The target was a bacterial DUF234 domain-containing protein, of which the sequence here may be only one domain. Its site was a largely helical surface, rich in aromatic and aliphatic side chains and bordered by charged ones.

Target sequence: MPVTESQPHKSRRGLYRLRDHFFRFWFRFVHPNRSLLERGGGQAALEGLVAPQFDLFTGPVFEEVCCQFLWRLGLRGELPFVPLRVGGWWQANEEIDLVAVGQDAALLAECKWSRRPVGLDILRDLEHKASLASREMDGRSIFFGLCARSCFTPQVEEEAAQRDDLFLFDLPRIIEG

The starting design was a three-helix minibinder of 63 residues: MIEEDFLIFLRMLEFKLGDRADEFRELFDMLEDLFLPGLGSDRRYSIDEIDDFYDRFRDFFRR

A model of the two together, with the target as the first chain:
Amino acid sequence: MPVTESQPHKSRRGLYRLRDHFFRFWFRFVHPNRSLLERGGGQAALEGLVAPQFDLFTGPVFEEVCCQFLWRLGLRGELPFVPLRVGGWWQANEEIDLVAVGQDAALLAECKWSRRPVGLDILRDLEHKASLASREMDGRSIFFGLCARSCFTPQVEEEAAQRDDLFLFDLPRIIEG
Amino acid sequence: MIEEDFLIFLRMLEFKLGDRADEFRELFDMLEDLFLPGLGSDRRYSIDEIDDFYDRFRDFFRR
């Protein structure tokens, strides 16, 4: 369900989603390979069985960690507004990974679990999606966020330094901050 | 490297647990020992021990 729906976030729902991520990991990688793991073959399992699909598997987990991070920033007063809802947004064939919605402002964010630096193409795509979502934003001030597993290109960093509506969040800050 | 990615993944699961992370410490330690057996510990786990951790973890969510 899109975040623009009127439901408050609950810690119990977050726990159930964590349960689902753990069970997905367990039944995909642990349970079928118990004989190999018992014999000390975990490195072989990691390199041969886990690694080929791990980025796709981990992306949704990273989005949820970023969601919790945006909540913490908002409640600490480290965003330009206090979010009332945080979640995914989608309409037709377009998706925004996270939207934090406040009374008079919103922050639209992309979450990239990739070793490649996040570049301007990601930012421009997010800005385009924001224009498509403008009706649901109902006159709110719009901010942008990029949450990166890795880092940002120099072009993205330069642009963020020159504007007040773009936030760059790297992995150490997301996990530790 | 996949080892770093795996450790980051475990850290993310731990982080999502917040204040409850200590309740699952043994599970995270076992997962690290299972997949990275030369990194921190030579501990091995039998199939019965692996299944016991799953049952204990599952039971936390049933309450």

All structures and binding outcomes here were computed, and none was measured. Each round mutated the binder and compared it with the reference, the best design up to that point.

## Round 1: E3R and M12L

In the E3R/M12L variant, predicted recognition of the target was poorer than in the reference. In the binder's first helix, R3 kept the hydrogen bond to target Q43 and removed a like-charge pairing with target E47. L12 exchanged target V61 for I175 while retaining F62, V65 and W113. Flexible methionine may have suited this hydrophobic pocket better, though neither mutation was tested alone.

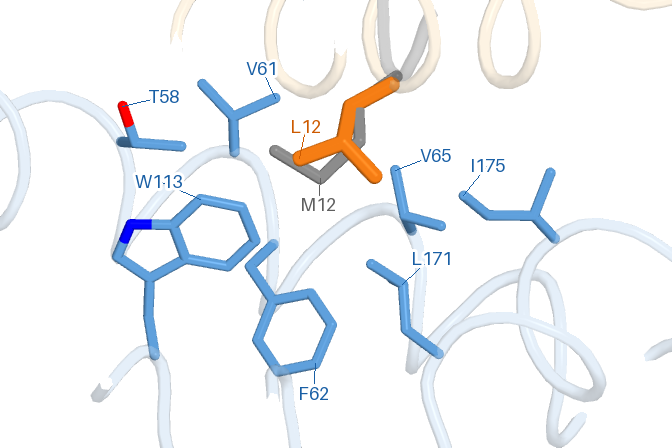
M12L among target V61, F62, V65, W113 and I175, with the old side chain gray, the new one orange and target residues blue. Here and below, any dashes link polar atoms that lie close in one sampled model; some don't hold up in repeat predictions, and the text doesn't count them.

## Round 2: I2F and F6L

Once I2F and F6L were in the sequence, predicted affinity was lower. Binder I2 had lain against target L46, E47, A51 and F54, whereas F2 reached only A51. L6 kept target F25 and L46 and added F54, so a poor fit of the ring at position 2 seemed the likelier cause.

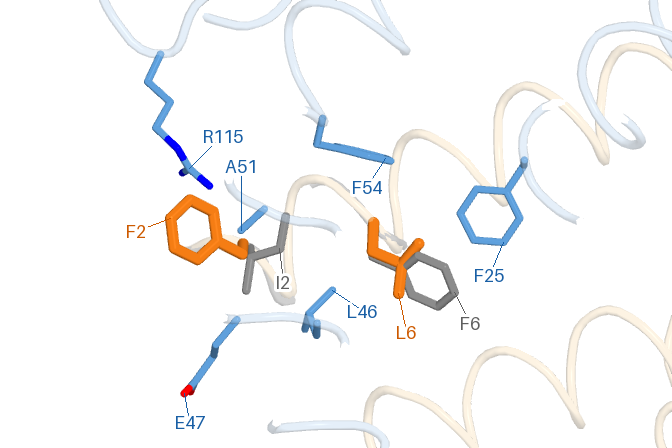
I2F and F6L near target F25, L46, E47, A51 and F54.

## Round 3: F9D and L31F

The F9D/L31F variant ranked far below the reference in predicted affinity. Binder F9 had nestled among target F25, F54 and F57, and L31, in the second helix, had touched target W26. The variant could not be placed reliably on the target. Burying a carboxylate among aromatic rings was probably costly, although extra bulk at position 31 may have contributed.

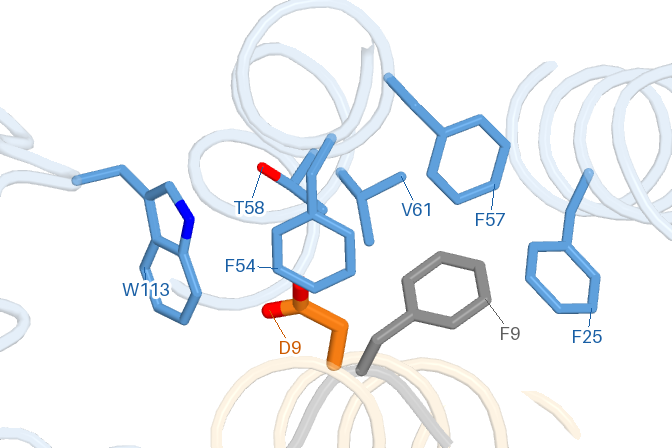
F9D beside target F25, F54 and F57.

## Round 4: E3Q and F61I

Given E3Q and F61I, the binder was expected to bind about as well as before. Q3 lost the hydrogen bond to target Q43 and only grazed the surface. In the third helix, I61 retained target R19 but lost L15. Neither lost contact appeared essential, and the reference stood.

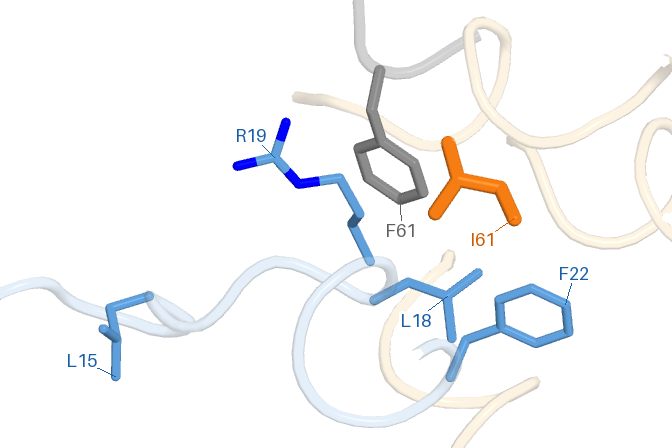
F61I near target L15 and R19.

## Round 5: F15Y and L17I

F15Y with L17I registered as making little difference to predicted affinity. Binder Y15 gained a hydrogen bond to target R72 but left V65, and I17 lost steady contact with target L18. Binder R11 also lost its salt bridge to target E176. The new polar bond may have offset these losses.

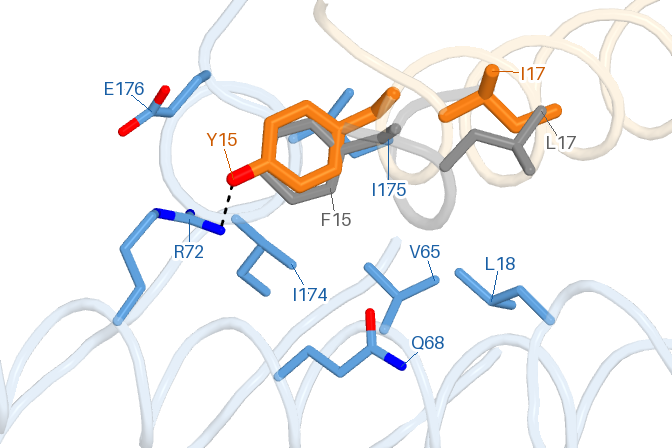
F15Y and L17I with target L18, V65, R72, I175 and E176.

## Round 6: K16H and F35Y

In the K16H/F35Y variant, modelled recognition roughly equalled that of the reference. Binder H16 still touched target E64, but without the salt bridge. Y35 stayed in the pocket of target F25, V30, L37, G42 and L46 and hydrogen-bonded to the F29 backbone. The pocket apparently accepted a hydroxyl when the ring remained.

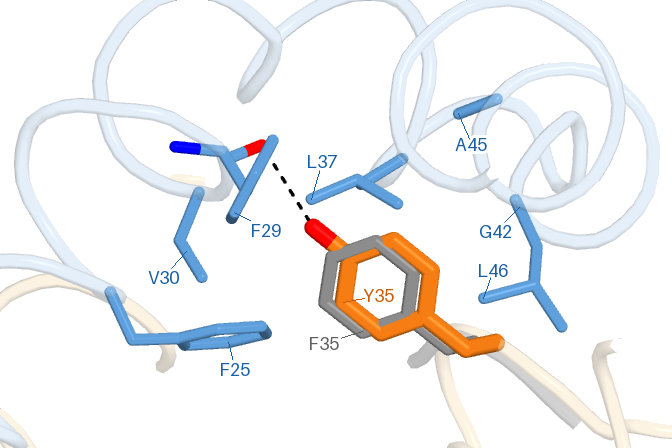
F35Y among target F25, F29, V30, L37 and L46.

## Round 7: E3N and F61G

With E3N and F61G in place, computed affinity was essentially unchanged. Binder N3 preserved the hydrogen bond to target Q43. G61 gave up the packing against target L15 and R19, leaving a backbone hydrogen bond to R19. Tolerance of losing the whole ring suggested that position 61 was peripheral.

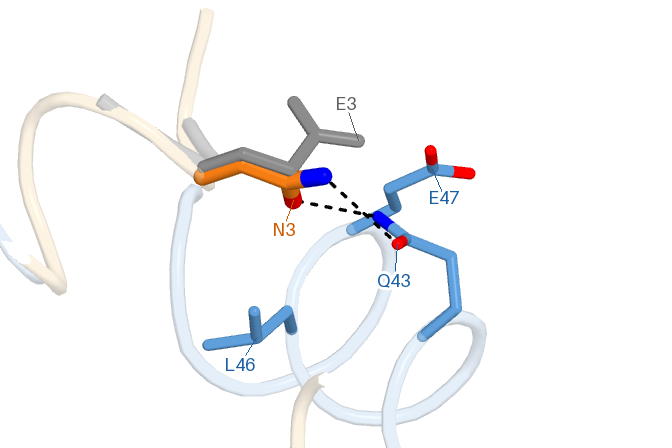
E3N near target Q43, L46 and E47.

## Round 8: F35Q and F57K

For F35Q with F57K, predicted affinity fell far below that of the reference. Binder F35 had filled the pocket around target V30 and L37, and binder F57 had rested on target F22 and F23. No dependable binding arrangement emerged. Both mutations put polar groups on hydrophobic surfaces, and either could have been responsible.

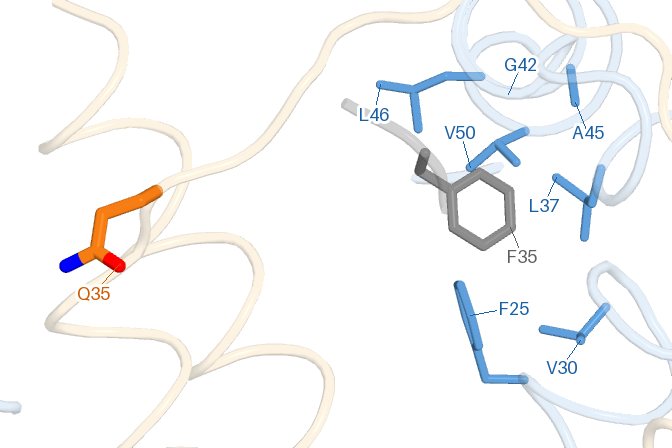
F35Q, laid onto the earlier design's pose, with target F25, V30, L37 and L46.

## Round 9: M1E and F61L

A binder carrying M1E and F61L was predicted to bind much as the reference did. E1 kept the hydrogen bond to target R115, which used the binder's backbone and so needed no particular side chain. L61 exchanged target L15 for F23 and retained R19, again suggesting a permissive position.

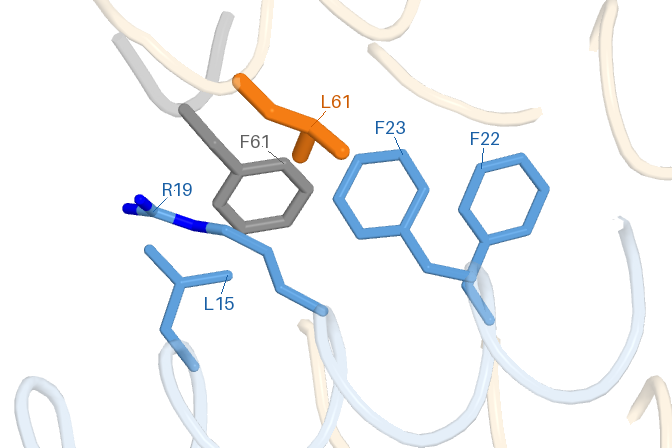
F61L with target L15, R19 and F23.

## Round 10: M1D and K16L

M1D with K16L registered as a predicted gain in affinity. Binder D1 kept the backbone bond to target R115. L16 gave up the salt bridge and the contact with target Q68, packing against L18, E64 and V65, while neighboring binder F15 gained target Q68 and F69. Nonpolar packing may have outweighed an exposed ion pair, though the aspartate could also have helped. This variant became the reference.

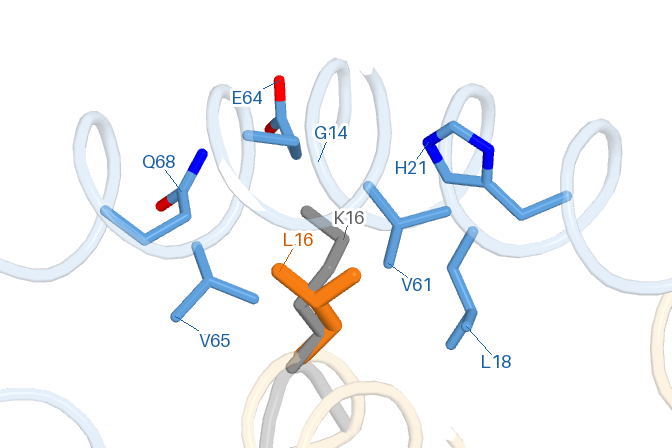
K16L among target L18, E64, V65 and Q68.

## Round 11: I47A and Y54F

In the I47A/Y54F variant, predicted recognition matched that of the new reference. Binder A47 lost the packing against target R34 and E38 but kept the backbone bond to E38. Binder F54 added target F22 to its contacts with F23, W26 and F27. The changes may have cancelled or both been minor, and neither was kept.

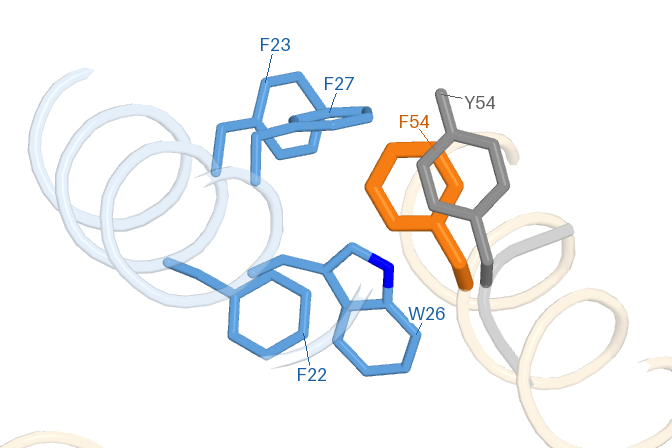
Y54F against target F22, F23, W26 and F27.

## Round 12: I2M and F24V

After I2M and F24V were introduced, expected affinity stayed about level. Binder M2 retained target L46, A51 and F54 and added V50, suggesting that a flexible aliphatic chain fitted here. Neither residue at binder position 24 touched the target consistently. The reference was retained.

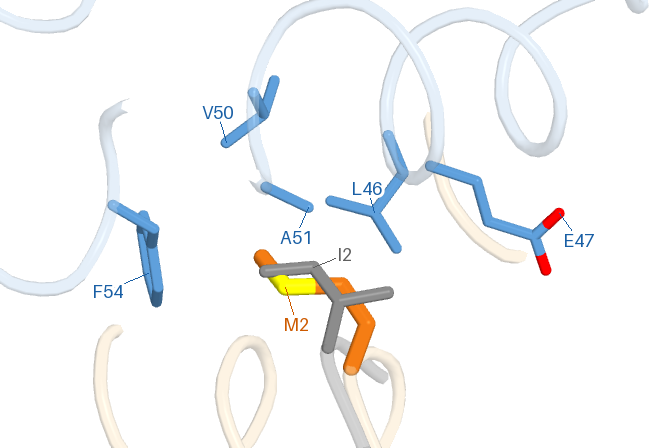
I2M beside target L46, V50, A51 and F54.

## Round 13: L17A and Y54F

The L17A/Y54F variant exceeded the reference in predicted affinity and replaced it. Binder A17 only brushed target L18, while binder F24 now reached target L15 and L18, and binder R20 reached L15. Binder F54 again added target F22. Since Y54F had brought no gain alongside I47A, the smaller residue at 17 may have let its neighbors settle closer, but its effect was not isolated.

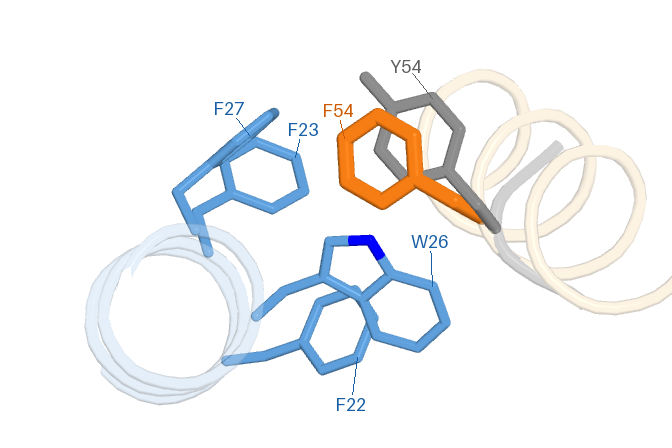
Y54F with target F22, F23, W26 and F27.

## Round 14: F15I and F54H

Given F15I and F54H, the binder was predicted to bind less well. I15 kept target V65 and I175 but lost Q68, F69 and R72. H54 held target W26 and F27 but lost F22 and F23, perhaps because the smaller, more polar ring covered this aromatic patch poorly. The two effects could not be separated.

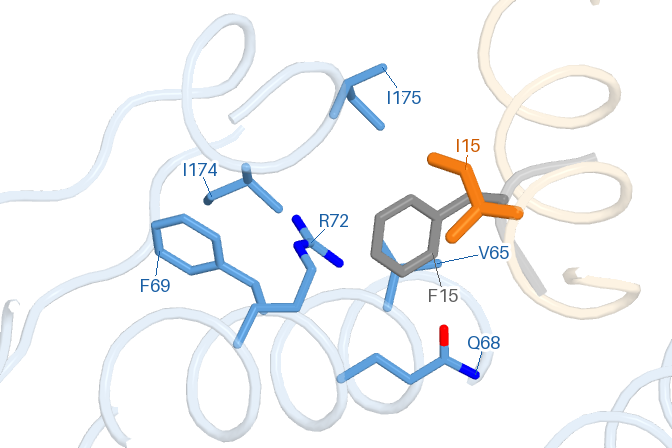
F15I near target V65, Q68, F69, R72 and I175.

## Round 15: R11K and L27T

R11K with L27T registered as a predicted affinity gain and became the reference. Binder K11 lacked the arginine's contacts with target I175, and T27 touched target F22 as leucine had. These contacts did not explain the gain. A small repositioning may have helped, since binder F28 and F57 newly met target L18, although other contacts were lost.

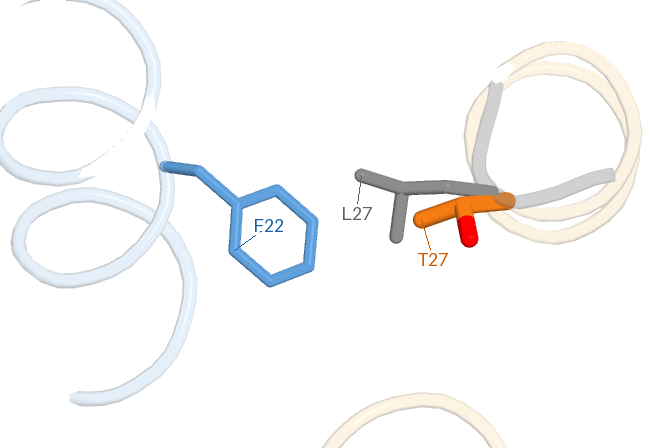
L27T beside target F22.

## Round 16: F15D and T27V

In the F15D/T27V variant, computed recognition was about equal to that of the reference, which was kept. Binder D15 traded the ring's broad packing for a salt bridge to target R72, and V27 stayed on target F22. Charge pairing may have compensated at position 15 in a way isoleucine could not.

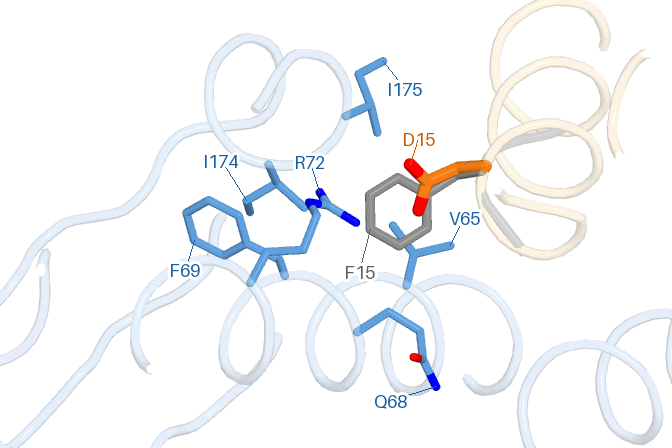
F15D near target V65, F69, R72 and I175.

## What the target wanted

The best design came from round 15 and carried M1D, R11K, K16L, L17A, L27T and Y54F. Its predicted binding was far better than that of the start, with a confidently modelled interface.

Final sequence: DIEEDFLIFLKMLEFLAGDRADEFRETFDMLEDLFLPGLGSDRRYSIDEIDDFFDRFRDFFRR

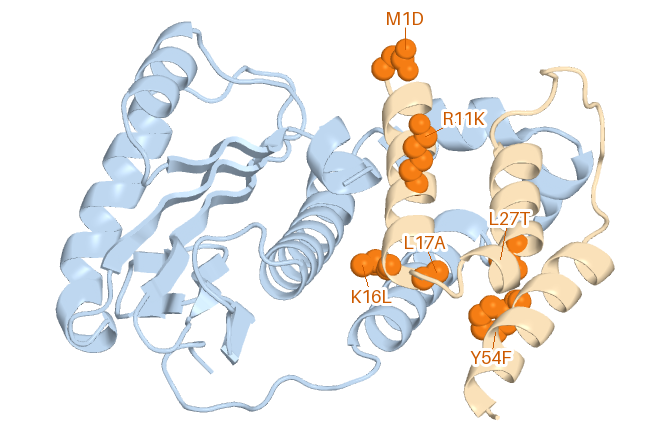
The final complex, with the target pale blue, the binder pale orange and side chains that differ from the start as orange spheres.

Mutations always came in pairs, so single-position preferences remained inferences. The predictions favored aromatic side chains at binder positions 9, 35, 54 and 57, covering the target's hydrophobic surface around F22, F23, F25 and W26. They also favored an aliphatic chain at 2, methionine at 12, and leucine at 16 and alanine at 17 in the combinations tried. Binder D5 and D51 kept their salt bridges, to target R115 and R149 and to target R34 respectively, though neither was varied.

Binder positions 1, 3 and 61 were permissive, and 15 accepted phenylalanine, tyrosine or aspartate beside target R72. The predictions argued against a ring at 2, isoleucine at 15 together with histidine at 54, and above all charged or strongly polar replacements for the rings at 9, 35 and 57.